Mutations in a minibinder against a Sel1 repeat protein

The binder covers a mostly helical surface of a Sel1 repeat protein from Kandleria vitulina, where leucine, isoleucine and tyrosine side chains lie among charged and polar ones, with a loop along one edge. The starting design, an 81-residue minibinder, meets this surface mainly with its first and third helices. All structures and binding effects described here come from computation rather than measurement.

Target sequence, possibly one domain of the protein: MDIETLRKEVTQGNMQALFSLAQKYWQGEGVKKSKKKALELWNEGALKGDGVCAFHLGTLYEKGLIVKKDYNQARYYYLIAYRNHHKEGTLRLAYFYEHGLGLYKDIEKAKELYCEVEEWSEK

Starting binder sequence: MSPSLSEEEAYRALFRAFRMVERGAGDDPEALEKIARFIKRLLEKISSPDARRQAFLLYLVIEEMREDALRRRRARRLLRQ

Folding the sequences together gives this model.
Amino acid sequence: MDIETLRKEVTQGNMQALFSLAQKYWQGEGVKKSKKKALELWNEGALKGDGVCAFHLGTLYEKGLIVKKDYNQARYYYLIAYRNHHKEGTLRLAYFYEHGLGLYKDIEKAKELYCEVEEWSEK
Amino acid sequence: MSPSLSEEEAYRALFRAFRMVERGAGDDPEALEKIARFIKRLLEKISSPDARRQAFLLYLVIEEMREDALRRRRARRLLRQ
């Protein structure tokens, strides 16, 4: 899918197109490589309820990929993923509380999150 | 009596708040409090159900970030003693 088609789809609210467009800016595929543009698009998707974008941003900050490693920022994005019912992002958030990554350890909070994820799978 | 924001206007305002946390307010409880109050005022004006839902979810995230920032500040002060 070319860049102009992706841009049109993004203006129409297509979150899969938004993620694809961000990746093209990150890789410089069909556009000049732009970390700034990629991050802006992923943040737009996260705000608009796309848990995949939120989870992706969380992993970038957790591992220090293209941004400086920052566990507090990773947790911010994993919280957004959690509120949008993204399973893996919620598991990462629970892991942060379980092991005190970038904040205090809170086993009870971690247990609550792990239980919520299980409930999502069972209905 | 039409103070409502369009969906586009609502998301523009929310995006500014969203990016303030990403750009460094995320460990500053006073800044997070101001952002939370801003979002709470926006909730009174947002008519779009989707934007209103996302504003409320962001508010909850901001409040949790603020509480954690306060707990971290307290822990740091105790370690200095």

The first variant is Gln54Asp/Glu64Arg/Arg71Lys, all in the binder's third helix. Gln54 touches target Lys48 and hydrogen-bonds to the Gly49 backbone. Glu64 rests on target Leu79, hydrogen-bonds to Tyr97 and pairs with Lys109, while Arg71 lies against target Tyr104 and hydrogen-bonds to it. Our screen predicts that these mutations greatly weaken binding, and no reliable complex emerges. Placing arginine beside target Lys109 could turn attraction into repulsion, though any of the mutations may contribute.

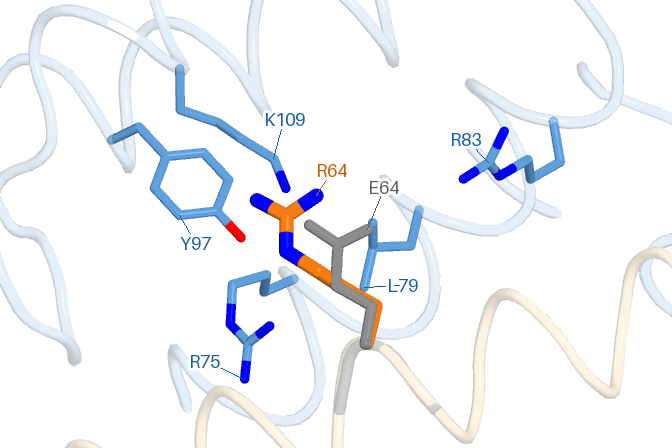
Glu64Arg overlaid on the earlier pose near target Leu79, Arg83, Tyr97 and Lys109, with the old side chain gray, the new one orange and target residues blue. Only one of the repeated predictions is pictured each time, with dashes for its possible hydrogen bonds; a bond that most other predictions lack is treated as absent in the text.

Lys34Arg changes a residue in the binder's second helix that has no stable contact with the target. This variant is predicted to bind about as strongly as the starting design. Arginine keeps the charge and also stays off the interface, which probably explains the result. The starting design is retained.

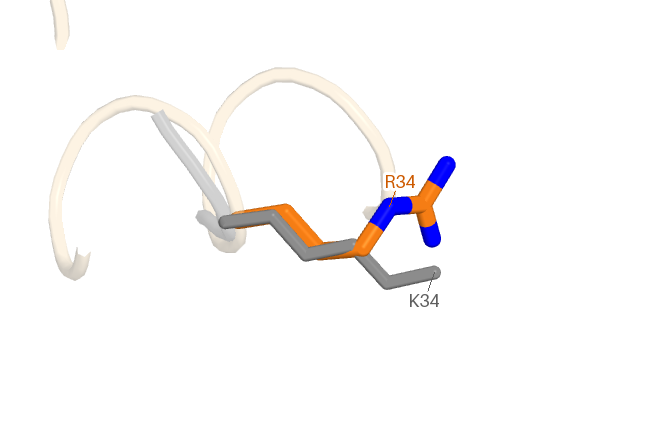
Lys34Arg, with no target residue close enough to draw.

Arg19Met replaces a first-helix arginine that leans on target Asn43. With this mutation, the binder is expected to bind more strongly. Methionine touches the same asparagine, so the contacts offer no clear explanation; a flexible, uncharged chain may be easier to bury there. This variant becomes the best design so far.

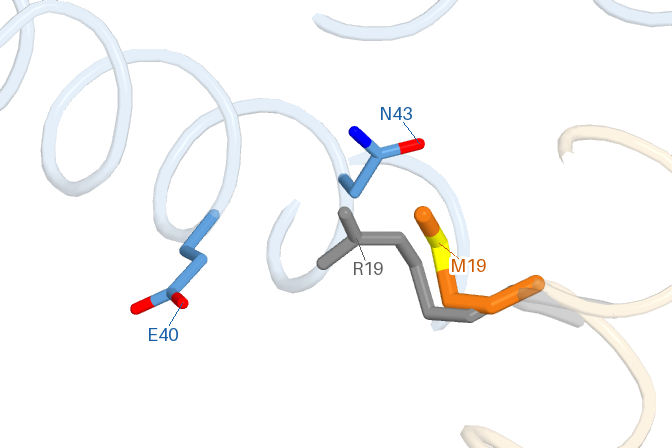
Arg19Met beside target Glu40 and Asn43.

In Gln54Asp/Leu58Glu, binder Gln54 starts against target Lys48, and Leu58 only grazes target Leu47 and Tyr76. The screen predicts much weaker binding, with no dependable placement of the binder. Adding acids near a hydrophobic patch may carry a cost in lost hydration. Gln54Asp has now appeared in two heavy predicted losses, but never alone, so its share is uncertain. Neither mutation is kept.

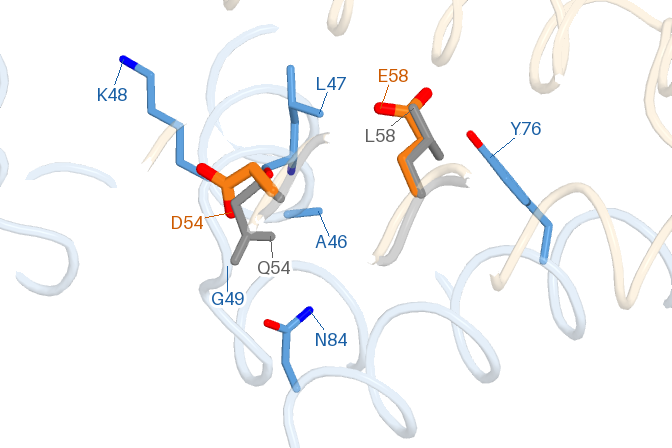
Gln54Asp/Leu58Glu overlaid on the earlier pose near target Leu47, Lys48, Gly49 and Tyr76.

Phe15Trp/Leu57Ile alters both contacting helices. Binder Phe15 lies across target Asn43, Glu44 and Leu47, and Leu57 touches target Arg83. The variant is modelled to bind more strongly than the best design so far. Tryptophan keeps the phenylalanine's partners and also reaches Glu40, while isoleucine stays on Arg83. The broader ring plausibly covers more of the target helix, although its effect is not isolated. Both mutations are carried forward.

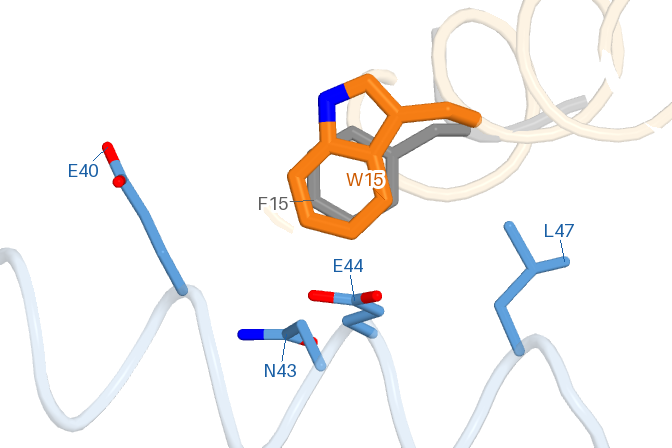
Phe15Trp against target Glu40, Asn43, Glu44 and Leu47.

Met19Pro returns to the binder methionine resting on target Asn43. With this change, binding is expected to be far weaker. Proline has no lasting target contact, and the pose shifts: binder Tyr11 leaves target Leu47, and binder Phe18 loses both Ala46 and its backbone hydrogen bond to Tyr76. Proline lacks the amide hydrogen that a helix needs, so it probably distorts this stretch. Met19 stays.

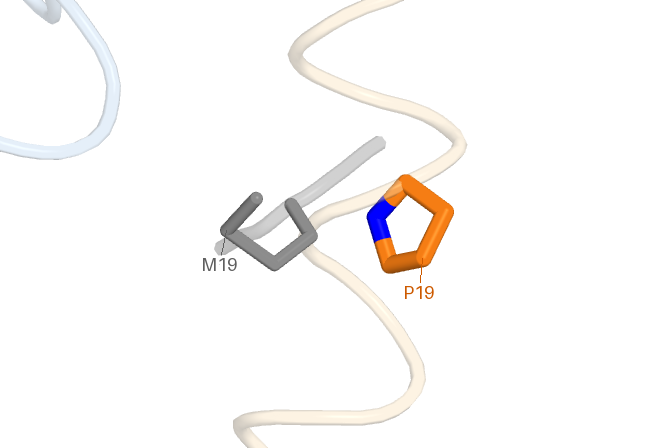
Met19Pro, with the old binder overlaid on the new pose and no target residue close enough to draw.

Arg71Glu reverses the charge of the binder residue that lies along target Tyr104 and hydrogen-bonds to it. The screen predicts a large loss of binding and finds no convincing complex. Glutamate is shorter, is less suited to lying on an aromatic ring and would bring negative charge near target Asp106, all plausible costs. Arg71 is retained.

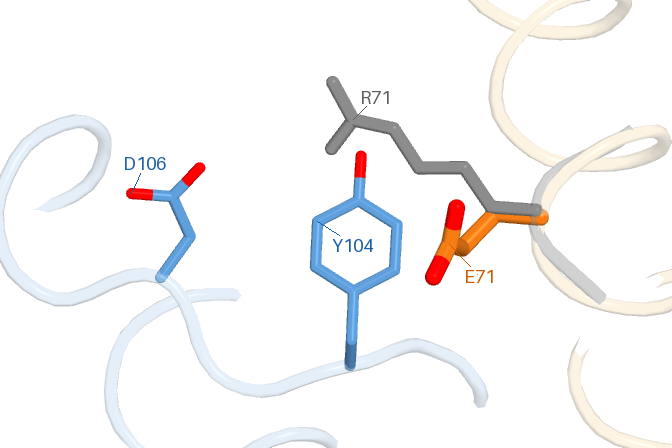
Arg71Glu overlaid on the earlier pose beside target Tyr104 and Asp106.

Next comes Glu22Ala/Met65Leu/Arg74Leu. Binder Glu22 hydrogen-bonds to target Tyr61, touches Tyr77 and makes a backbone hydrogen bond with Gln73. Met65 sits on target Tyr76 and Leu79, and Arg74 has no persistent partner. This variant is predicted to bind more strongly than the best design so far. Ala22 keeps the Gln73 bond and settles on Tyr76, Leu65 adds contact with Arg75, and Leu74 remains off the interface.

The neighbouring binder loop also finds new partners. Gly26 moves its backbone hydrogen bond from target Asn72 to Arg75, and Asp27 bonds to Asn72 and forms a salt bridge with Arg75. Meanwhile binder Val21 loses its bond to Gln73, and binder Asp68 stops resting on Arg75. A closer fit around target Arg75 and Tyr76 may explain the gain, but no single mutation can be credited. All three are carried forward.

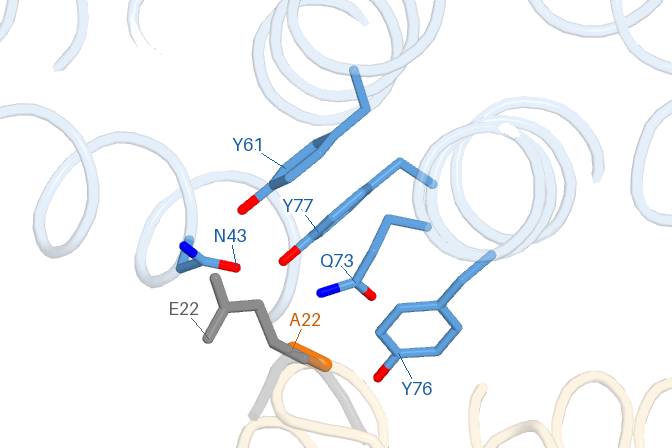
Glu22Ala among target Tyr61, Gln73, Tyr76 and Tyr77.

In Arg23Ser/Val61Leu/Asp68Glu, binder Arg23 initially just brushes target Gln73. Val61 nestles among target Tyr76, Leu79, Ile80 and Arg83, while Asp68 touches Leu103 and hydrogen-bonds to the Tyr104 backbone. With these mutations, the binder is expected to bind much less strongly. Ser23 remains marginal, Leu61 loses Arg83, Glu68 loses Leu103, and the bonds made by binder Gly26 and Asp27 disappear. The longer side chains at 61 and 68 may hold the helix off the surface. The variant is set aside.

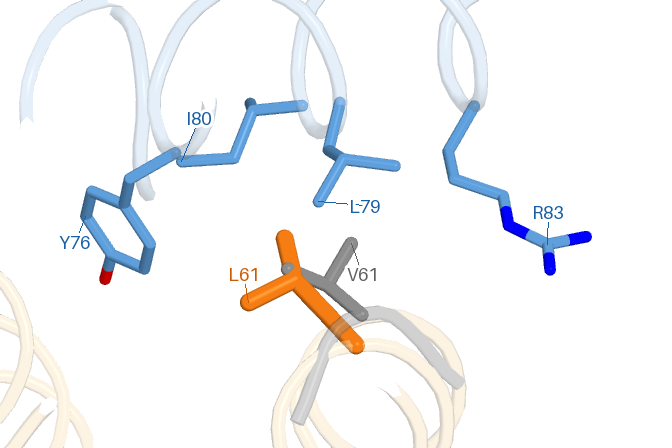
Val61Leu among target Tyr76, Leu79, Ile80 and Arg83.

Ala22Gly removes the binder methyl group that touches target Tyr76, at a position that also makes a backbone hydrogen bond with Gln73. The screen predicts essentially unchanged binding. Glycine keeps the bond and gives up the tyrosine contact, suggesting that the methyl adds little. Ala22 remains in place.

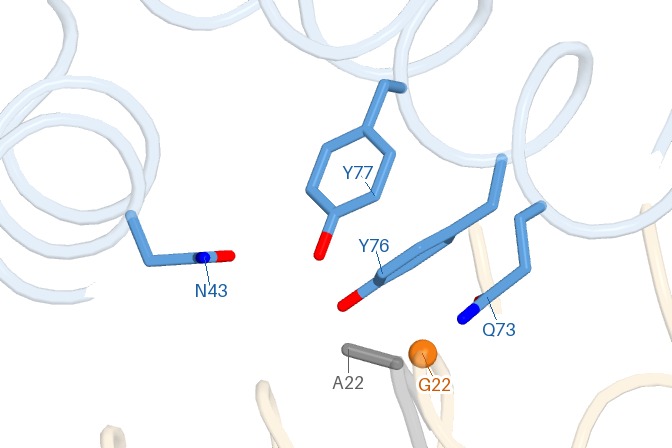
Ala22Gly near target Gln73, Tyr76 and Tyr77.

Leu14Phe/Leu60Gln replaces binder leucines that touch target Leu47 and Arg83, respectively. This variant is computed to bind more weakly than the best design so far. Each new residue keeps the same partner, so the contacts do not explain the decline. Phenylalanine might crowd the binder's own packing, or glutamine might cover the arginine's stem less well. Both leucines stay.

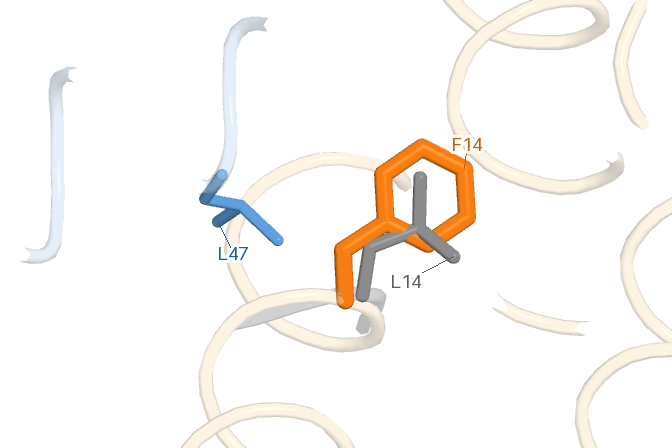
Leu14Phe beside target Leu47.

Arg53Gly/Glu64Met/Asp68Phe runs along the binder's third helix. Arg53 makes no regular target contact, Glu64 rests on target Leu79 and now pairs with both Arg83 and Lys109, and Asp68 meets Leu103 and the Tyr104 backbone. With these changes, predicted binding falls sharply and the binder has no trustworthy position. Methionine and phenylalanine cannot reproduce the acids' polar interactions, and glycine may loosen the helix; the effects cannot be separated. None is adopted.

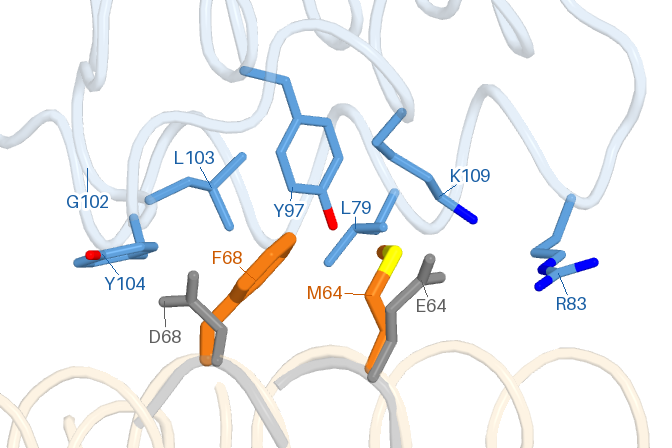
Glu64Met/Asp68Phe overlaid on the earlier pose near target Arg83, Tyr97, Leu103, Tyr104 and Lys109.

Met19Leu/Ala22Tyr changes the binder methionine on target Asn43 and the alanine that meets Gln73 and Tyr76. The screen predicts greatly weakened binding. Leu19 loses the asparagine, while Tyr22 keeps the Gln73 bond, hydrogen-bonds to Tyr61 and lies against Tyr61 and Tyr77. Binder Phe18 leaves target Ala46, and binder Gln54 switches its hydrogen bond from the Leu47 backbone to that of Gly49. The bulky ring may gain its contacts by displacing the helix, though leucine could also be responsible. Neither is kept.

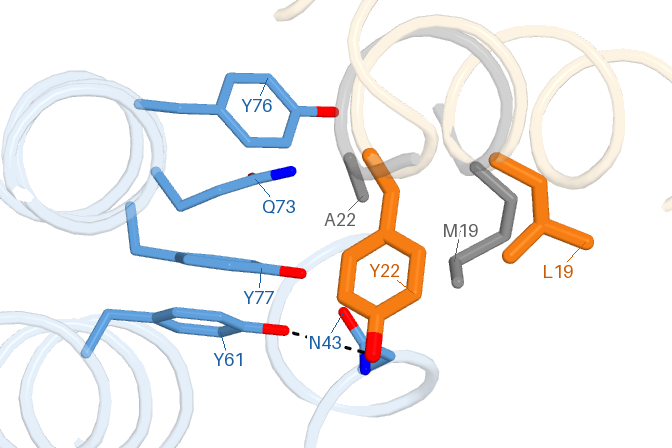
Met19Leu/Ala22Tyr near target Asn43, Tyr61, Gln73 and Tyr77.

In Tyr11Leu/Gly26Ala/Leu65Asn, binder Tyr11 begins on target Leu47 and Lys48, Gly26 makes a backbone hydrogen bond with Arg75, and Leu65 covers Arg75, Tyr76 and Leu79. This variant is modelled to bind far more weakly than the best design so far. Leu11 loses steady contact, Ala26 only skims the target, and Asn65 trades its packing for a hydrogen bond to Arg75. Binder Asp68 gains bonds to target Arg75 and Tyr97, but Asp27 loses its partners and Ala22 leaves Tyr76. The new polar bonds apparently cannot offset these losses, and the variant is dropped.

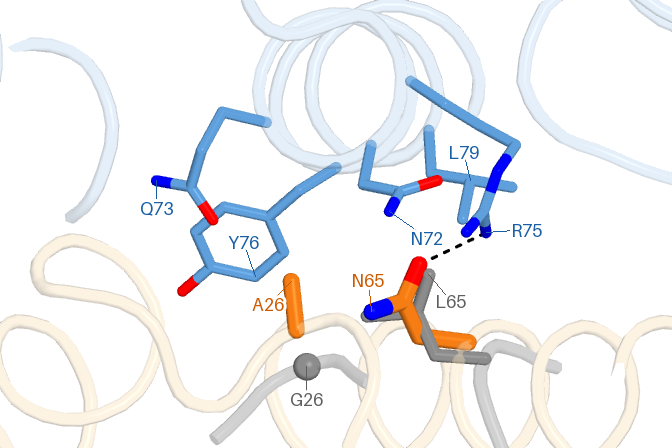
Gly26Ala/Leu65Asn near target Asn72, Arg75, Tyr76 and Leu79.

Asp27Arg/Arg71Lys/Arg72Lys involves the binder's loop and third helix. Asp27 bonds to target Asn72 and Arg75, and Arg71 now lies on Tyr104 and pairs with Asp106. Binder Arg72 hydrogen-bonds to target Asn72 and the Gly102 backbone, touches Leu103 and Tyr104, and sits near the like-charged Arg75. With these mutations, the binder is expected to bind about as strongly as before. Arg27 merely rests on Asn72, Lys71 keeps its partners, and Lys72 keeps the target loop while leaving Asn72 and Arg75. The Asp27 salt bridge seems dispensable, unless relief of repulsion at 72 offsets its loss. The best design so far stands.

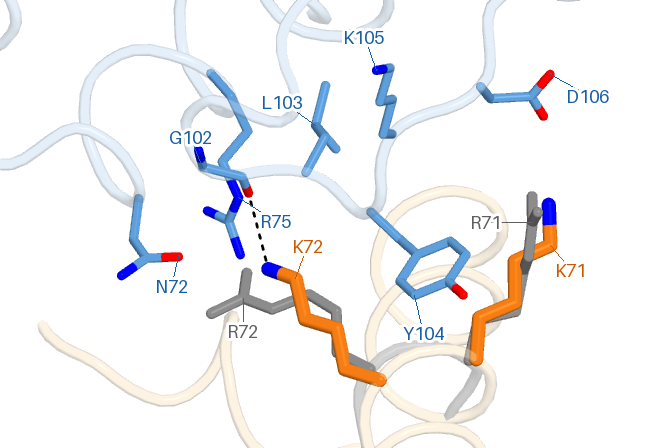
Arg71Lys/Arg72Lys near target Arg75, Gly102, Leu103, Tyr104 and Asp106.

Asp27Gly/Leu60Asn/Arg72Lys changes the binder aspartate bonded to target Asn72 and Arg75, the leucine on Arg83, and the arginine spanning Asn72 and the target loop. The screen predicts little change in binding. Gly27 and Asn60 hardly reach Arg75 and Arg83, respectively, while Lys72 again holds Gly102, Leu103 and Tyr104. Positions 27 and 60 therefore look tolerant, at least alongside Lys72. These mutations are not carried forward.

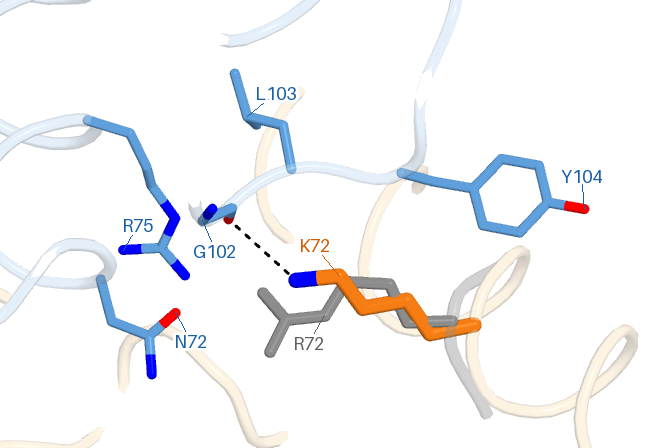
Arg72Lys near target Asn72, Arg75, Gly102, Leu103 and Tyr104.

The best design overall carries Phe15Trp/Arg19Met/Glu22Ala/Leu57Ile/Met65Leu/Arg74Leu. It is predicted to bind much more strongly than the starting design, with a confidently modelled interface.

Final binder sequence: MSPSLSEEEAYRALWRAFMMVARGAGDDPEALEKIARFIKRLLEKISSPDARRQAFILYLVIEELREDALRRRLARRLLRQ

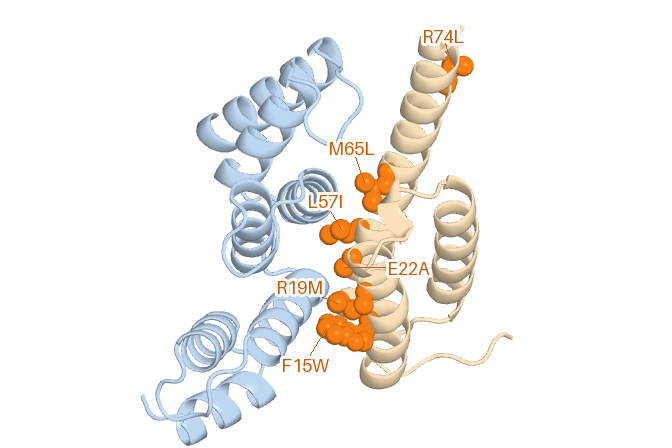
The final complex, with the target pale blue, the binder pale orange and side chains that differ from the start as orange spheres.

The predictions favor broad aromatic and hydrophobic cover over target Asn43, Leu47, Tyr76, Leu79 and Ile80. Binder Tyr11, Leu14, Trp15 and Phe18 supply it from the first helix, and Val61 and Leu65 from the third, although Phe18 itself was never varied. Methionine is preferred to arginine at binder position 19, and alanine or glycine suffices at 22. Around the target's charged edge and loop, the models favor Glu64 facing Arg83 and Lys109, a short Asp68 at the Tyr104 backbone, and arginine or lysine at 71 beside Tyr104 and Asp106. Binder positions 27, 34 and 72 accept the substitutions tried.

The clearest things to avoid are proline at 19 and glutamate at 71, each predicted to be very costly alone. Evidence from combined mutations also argues against acids at 54 and 58, removing the acid at 64, larger residues at 61 and 68, tyrosine at 22 and a polar residue at 65.